A tyrosine in a surface loop of the human microcephalin BRCT domain sits at the center of this site, with a tryptophan nearby and a patch of lysine and arginine side chains to one side. The target sequence is: MAAPILKDVVAYVEVWSSNGTENYSKTFTTQLVDMGAKVSKTFNKQVTHVIFKDGYQSTWDKAQKRGVKLVSVLWVEKCRTAGAHIDESLFPA

The binder is an antibody Fv, which starts as: VH: QVQLVQSGAEVKKPGSSVKVSCKASGYTFNKYDISWVRQAPGQGLEYLGIIMILEGETNYNEKFKGRVTITADKSTSTAYMELSSLRSEDTAVYYCARDGSGGGGSSYVLDVWGQGTMVTVSS VL: DVVMTQSPLSLPVTLGQPASISCRSSQSLLDEDDDNLLYWFQQRPGQSPRRLIYKGTNLDSGVPDRFSGSGSGTDFTLKISRVEAEDVGVYYCMQGIQLPYTFGQGTKLEIK

All structures and outcomes here are computer predictions, reflecting a model's assessment of each interface rather than measurements. Numbering is sequential along each chain; binder residues carry VH or VL, and the others belong to the target.

At the outset, Tyr56 is surrounded by VH Asp33, VH Leu54, VH Glu55 and VH Ser101, while acidic side chains in CDR-L1 face Lys45, Lys65 and Arg66. Each candidate is made from the working design, the best so far, and compared with it.

The first candidate changes VH Asn30 to Phe, VH Ser101 to Pro and VL Glu32 to Asp. The asparagine hydrogen-bonds to the Asn19 backbone, the serine touches Tyr56 and bonds to Ser58, and the glutamate contacts Lys45 and pairs with Arg66. Predicted binding is weaker. The phenylalanine lies against Asn19 and Gly20, but the Ser58 bonds and the glutamate's salt bridge disappear. Proline, lacking both hydroxyl and amide hydrogen, is a plausible contributor.

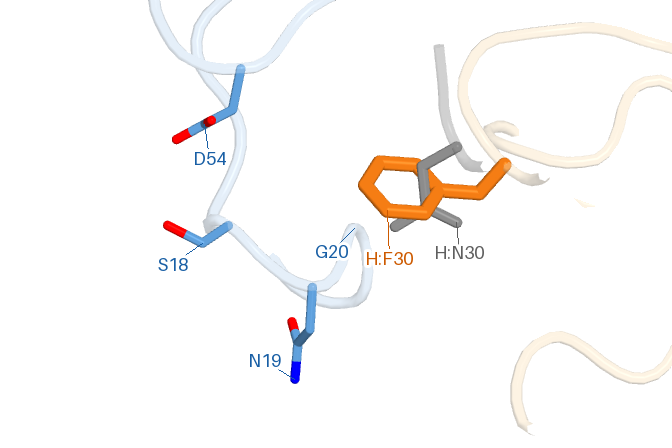
VH Asn30 to Phe near Asn19 and Gly20, with the old side chain gray, the new one orange and target residues blue. These views use one predicted model apiece and draw its polar contacts as dashes; the description keeps to bonds found in a majority of the models.

Next come VH Leu54 to Ile and VL Glu32 to Leu. The original leucine rests on Trp16, Gly55 and Tyr56, bonding to the tyrosine through its backbone; the glutamate engages Lys45 and Arg66. The modelled interface deteriorates. The pose shifts, that backbone bond goes, and VL Leu32 only grazes Thr42. Either beta-branching beside the aromatics or lost charge at the basic patch could be responsible.

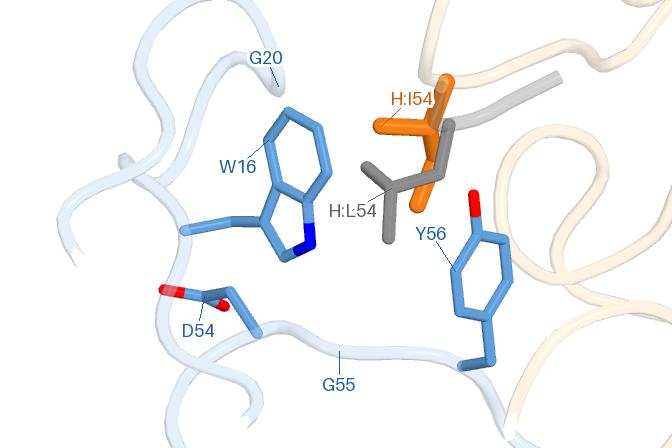
VH Leu54 to Ile beside Trp16, Gly20 and Tyr56.

Another candidate combines VH Asp33 to Tyr, VH Glu55 to Val and VL Asp33 to Lys. Both VH acids hydrogen-bond to Tyr56, and the VL aspartate pairs with Arg66. This set is computed to be strongly unfavorable, and no reliable pose emerges. Removing the tyrosine's polar partners while placing a positive charge by an arginine probably harms both regions.

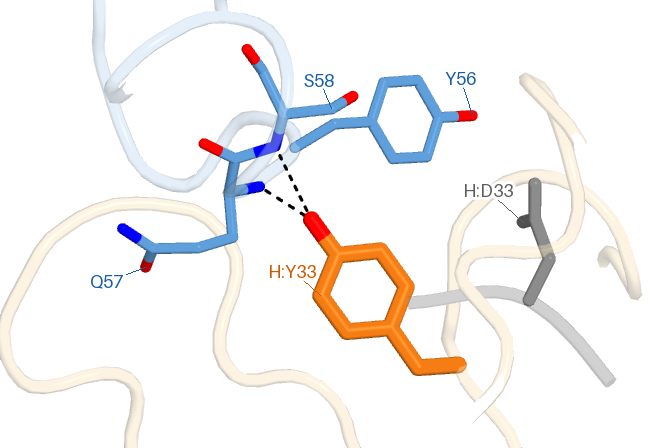
VH Asp33 to Tyr, with Tyr56, Gln57 and Ser58.

VH Lys31 to Ser alters a residue whose contact is a backbone-to-backbone hydrogen bond with Gln57. Predicted binding is much weaker, and the Fv cannot be placed with confidence. The contacts do not explain this, since serine could make the same bond; perhaps the position needs more aliphatic bulk.

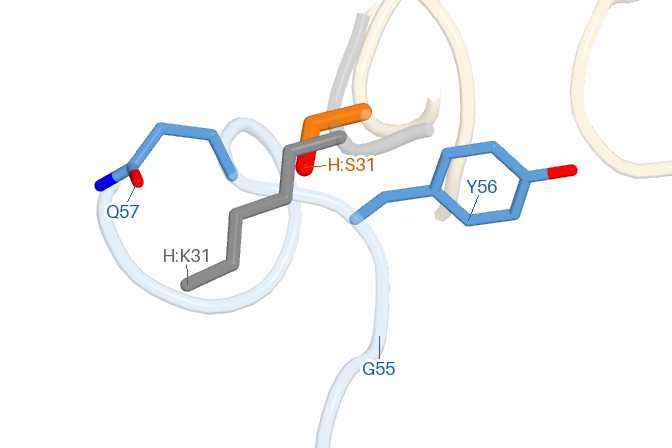
VH Lys31 to Ser, with Gly55, Tyr56 and Gln57.

VH Lys31 to Arg replaces the same partner of Gln57. The modelled interface improves, and this becomes the working design. Arginine keeps the backbone bond, adding a salt bridge to Asp54 and a hydrogen bond to the Gly55 backbone. Its longer reach and broad guanidinium group likely allow both.

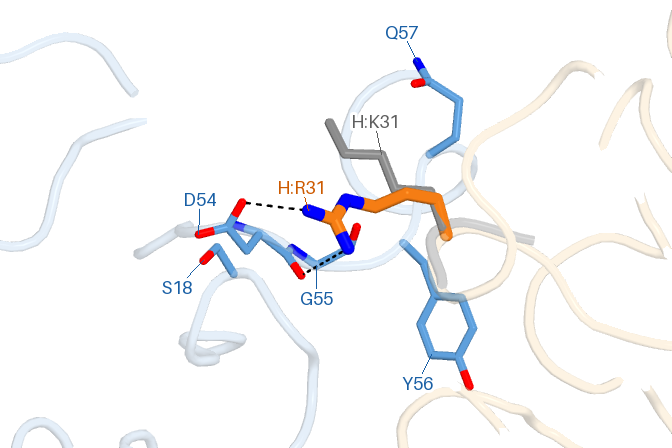
VH Lys31 to Arg, with Asp54, Gly55 and Gln57.

The next mutations are VH Tyr32 to Asn, VH Tyr108 to Gln and VL Asp33 to Gln. Both tyrosines lean on Gln57, the latter also bonding to Asp61, while the aspartate pairs with Arg66. Predicted binding falls sharply, leaving no trustworthy pose. Smaller amides presumably cannot supply the rings' surface or the acid's charge, though the effects are inseparable here.

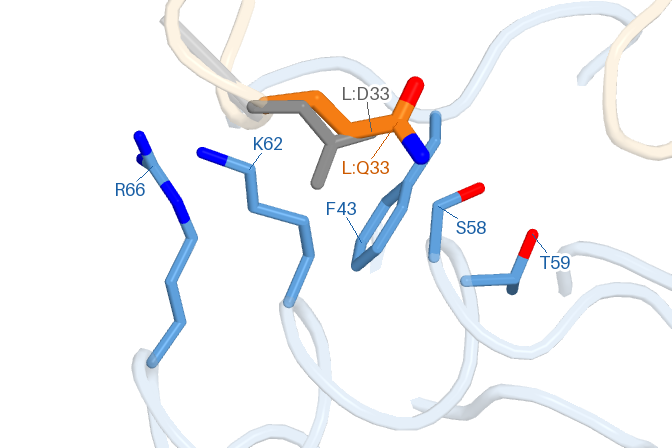
VL Asp33 to Gln, with Phe43, Lys62 and Arg66, the old binder overlaid on the new pose.

VH Met52 to Tyr accompanies VL Glu32 to Asp. The methionine only brushes Tyr56, whereas the glutamate holds Lys45 and Arg66. The pair is computed to be unfavorable. The new ring adds little contact, and the aspartate misses Arg66. CDR-H3 gains bonds to Ser58, but VH Asp33 and VH Leu54 lose theirs to Tyr56, suggesting a disturbed fit around it.

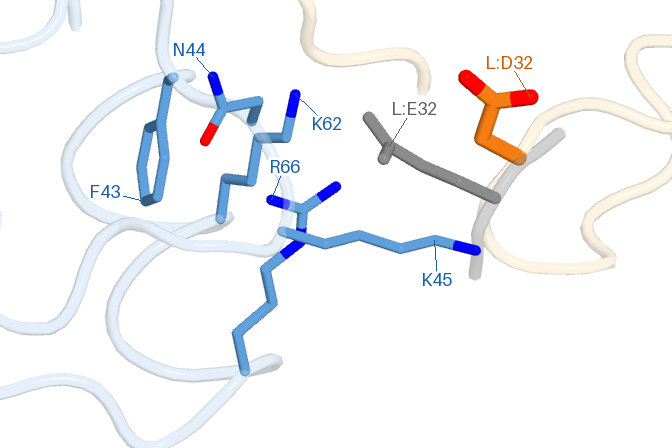
VL Glu32 to Asp near Lys45 and Arg66.

VH Arg31 to Lys is then coupled with VL Glu32 to Asp. The arginine engages Asp54, Gly55 and Gln57, and the glutamate Lys45 and Arg66. The modelled interface deteriorates. Both positions lose their salt bridges, and hydrogen bonds from CDR-H2 to Tyr56 vanish, apparently outweighing new contacts with Ser58.

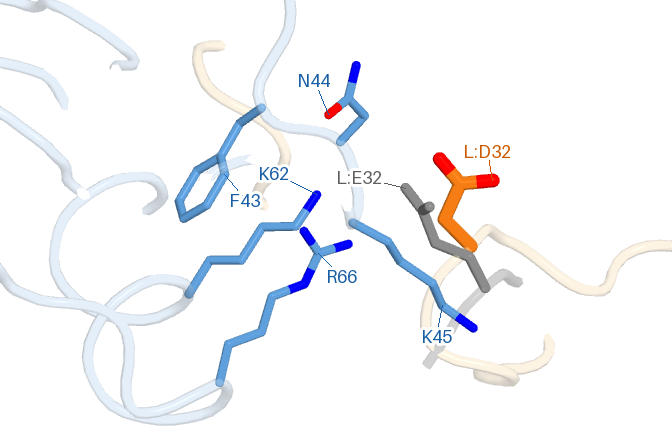
VL Glu32 to Asp, with Asn44, Lys45 and Arg66.

VH Asn30 to Phe, VH Arg31 to Lys and VH Ser101 to Pro follow together. Here the asparagine only skims the Asn19 loop and Tyr56, the arginine pairs with Asp54, and the serine bonds to Ser58. Predicted binding is far weaker. With no dependable pose, one can only infer that giving up polar contacts on both sides of Tyr56 is costly.

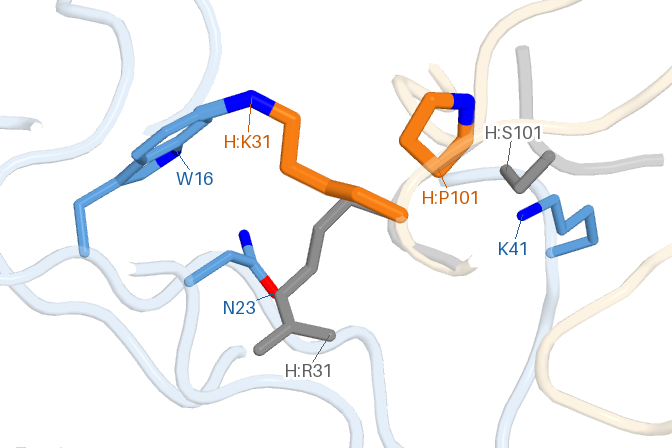
VH Arg31 to Lys and VH Ser101 to Pro, with Trp16, Asn23 and Lys41, the old binder overlaid on the new pose.

VH Arg31 to Val and VH Glu55 to Tyr replace, respectively, the partner of Asp54 and an acid lying against Trp16 and Tyr56. The combination is computed to be favorable, and both mutations enter the working design. Valine gives up the salt bridge but nestles against Gly55 and Tyr56, keeping the Gln57 bond. The new tyrosine spans Glu14, Trp16 and Tyr56 and hydrogen-bonds to Glu14. A phenol plausibly suits this aromatic, acidic corner better than a carboxylate, although neither mutation is tested alone.

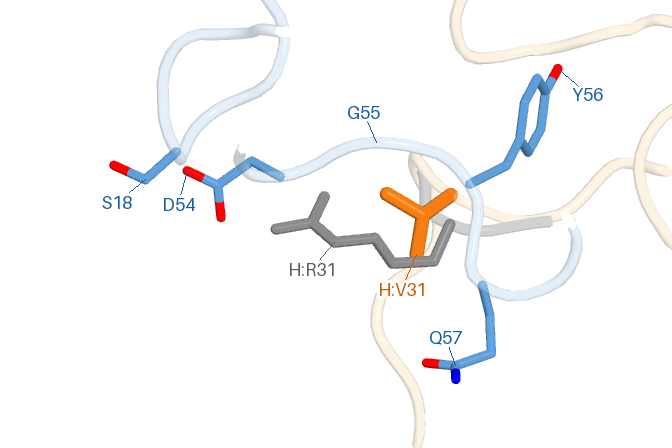
VH Arg31 to Val beside Asp54, Gly55 and Tyr56.

On its own, VL Glu32 to Asp shortens the side chain contacting Lys45 and Arg66. Predicted binding is essentially unchanged, and the working design keeps glutamate. In this background aspartate preserves all those contacts, salt bridge included, so either acid seems able to serve.

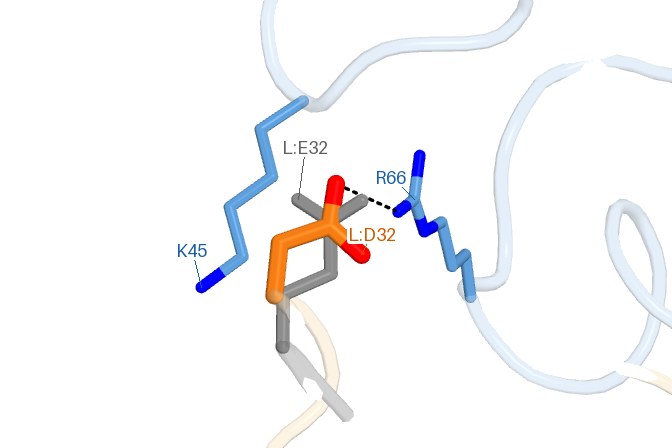
VL Glu32 to Asp beside Lys45 and Arg66.

VH Val109 to Leu changes a CDR-H3 residue with no persistent target contact. The modelled interface deteriorates. Leucine makes none either, yet VH Val31 loses its Gln57 bond and VH Tyr108 its packing against Asp61, while CDR-L1 gains packing against Arg66. The effect is probably indirect, through loop shape.

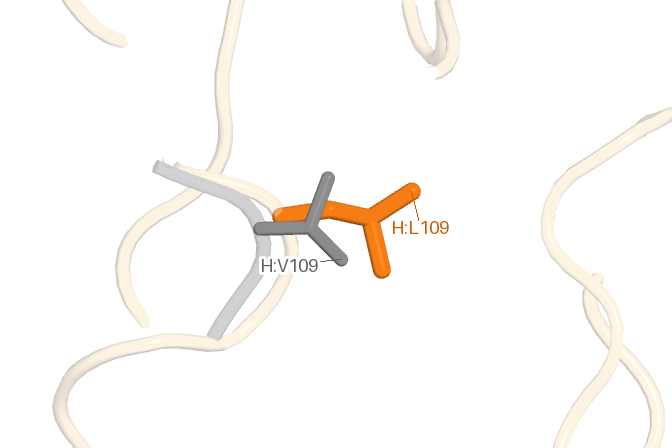
VH Val109 to Leu, with no target residue near enough to draw.

VH Asn30 to Phe is now paired with VL Tyr101 to Arg. The asparagine bonds to the Asn19 backbone; the tyrosine has no lasting contact with the target. Predicted binding is weaker. Phenylalanine covers Asn19 and Gly20, arginine finds no regular partner, and VH Leu54 loses its bond to Tyr56. The cause is unclear, but the new charge may unsettle neighboring loops.

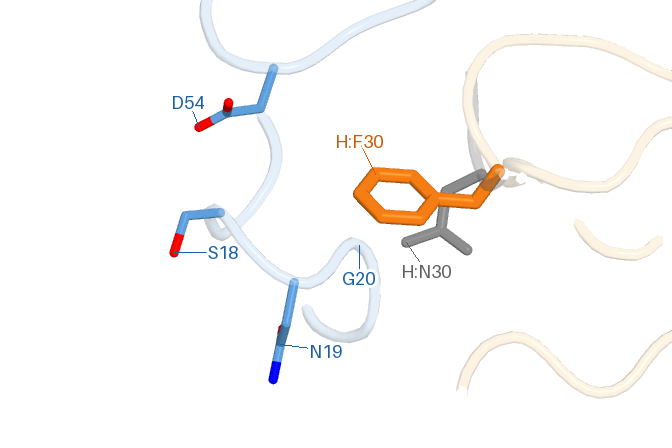
VH Asn30 to Phe beside Ser18, Asn19 and Gly20.

VH Val31 to Arg and VH Leu54 to Arg exchange hydrophobic residues that touch Gly55 and Tyr56, the leucine also reaching Glu14 and Trp16. The modelled interface deteriorates markedly. Both arginines engage Asp54, but VH Tyr55 loses Glu14 and VH Ile53 loses its backbone bond to Tyr56. Since VH Arg31 is favorable earlier, suspicion falls on VH Arg54, or on crowding like charges together.

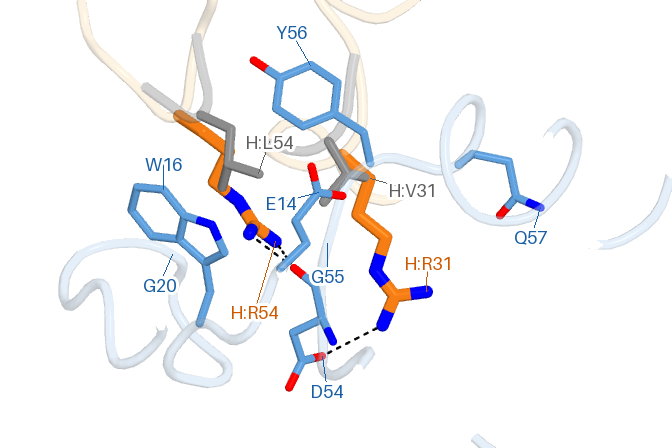
VH Leu54 to Arg and VH Val31 to Arg, with Glu14, Trp16, Asp54 and Tyr56.

VH Tyr55 to Pro and VH Ser101 to Gly change neighbors of Tyr56 that bond to Glu14 and Ser58, respectively. This is computed to be unfavorable. Proline still touches Trp16 and Tyr56 but not Glu14, and glycine retains only the backbone bond to Ser58. The missing hydroxyls and reduced packing are likely causes.

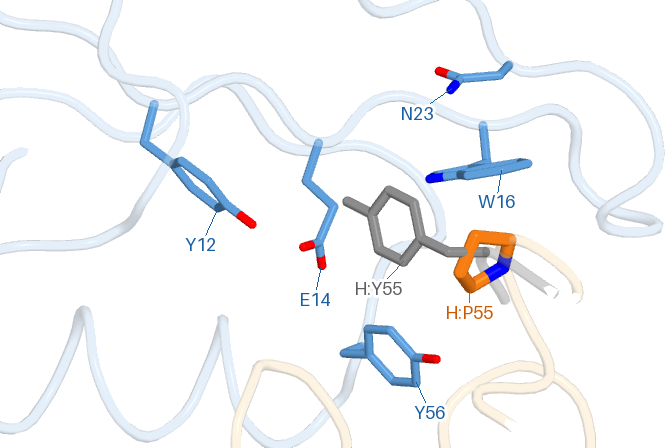
VH Tyr55 to Pro beside Glu14, Trp16 and Tyr56.

Another candidate carries VH Asn30 to Phe, VH Val31 to Lys and VH Gly56 to Glu. The asparagine bonds to Asn19, the valine contacts Gly55 through Gln57, and the glycine has no consistent target partner. Predicted binding is stronger, and the working design takes all three. Phenylalanine settles on Asn19 and Gly20, lysine keeps just the Gln57 bond, and glutamate makes no stable contact. The ring's packing may help, but it also appears in weaker candidates, so the contacts do not fully explain the gain.

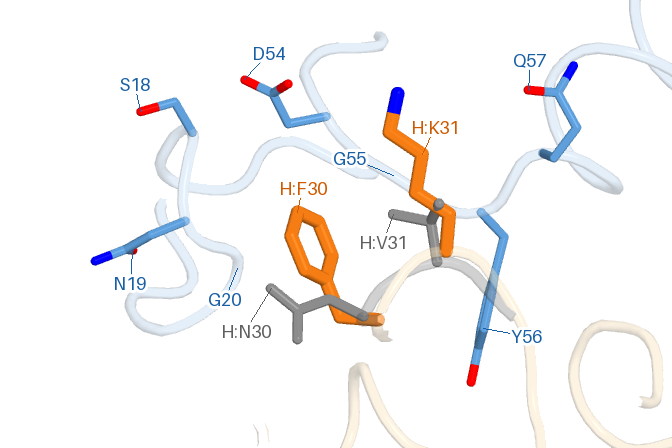
VH Asn30 to Phe and VH Val31 to Lys, with Asn19, Gly20 and Gln57.

That candidate is the best overall, with predicted binding far stronger than at the start and a confidently modelled interface. Its net mutations are VH Asn30 to Phe, VH Glu55 to Tyr and VH Gly56 to Glu, giving: VH: QVQLVQSGAEVKKPGSSVKVSCKASGYTFFKYDISWVRQAPGQGLEYLGIIMILYEETNYNEKFKGRVTITADKSTSTAYMELSSLRSEDTAVYYCARDGSGGGGSSYVLDVWGQGTMVTVSS VL: DVVMTQSPLSLPVTLGQPASISCRSSQSLLDEDDDNLLYWFQQRPGQSPRRLIYKGTNLDSGVPDRFSGSGSGTDFTLKISRVEAEDVGVYYCMQGIQLPYTFGQGTKLEIK

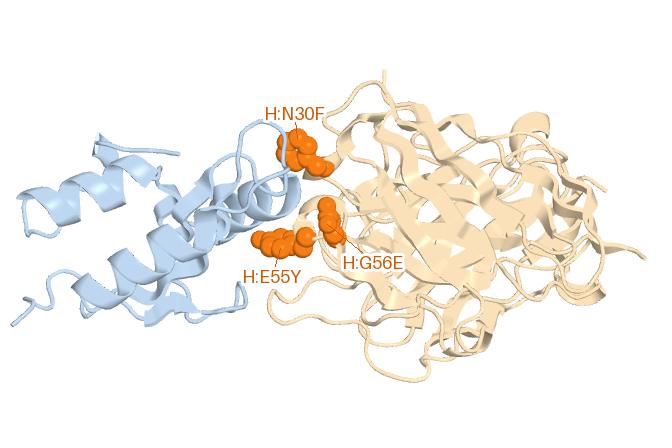
The whole final complex, with the target pale blue, the binder pale orange and side chains that differ from the start as orange spheres.

The predictions favor a binder that encloses Tyr56 and Trp16 with both packing and hydrogen bonds: an acid at VH 33, leucine at VH 54, a tyrosine at VH 55 reaching Glu14, and a small hydroxyl at VH 101 for Ser58. The best design also keeps VH Tyr32 and VH Tyr108 against the Gln57 helix, and acids at VL 32, 33 and 35 opposite the basic patch. VH 31 holds Gln57 through its backbone and accepts lysine, arginine or valine depending on its neighbors; phenylalanine at VH 30 likewise depends on context. The predictions argue against serine at VH 31 and leucine at VH 109 and, less certainly because the mutations come in groups, against arginine or isoleucine at VH 54, proline or glycine at VH 101, and removing negative charge from CDR-L1.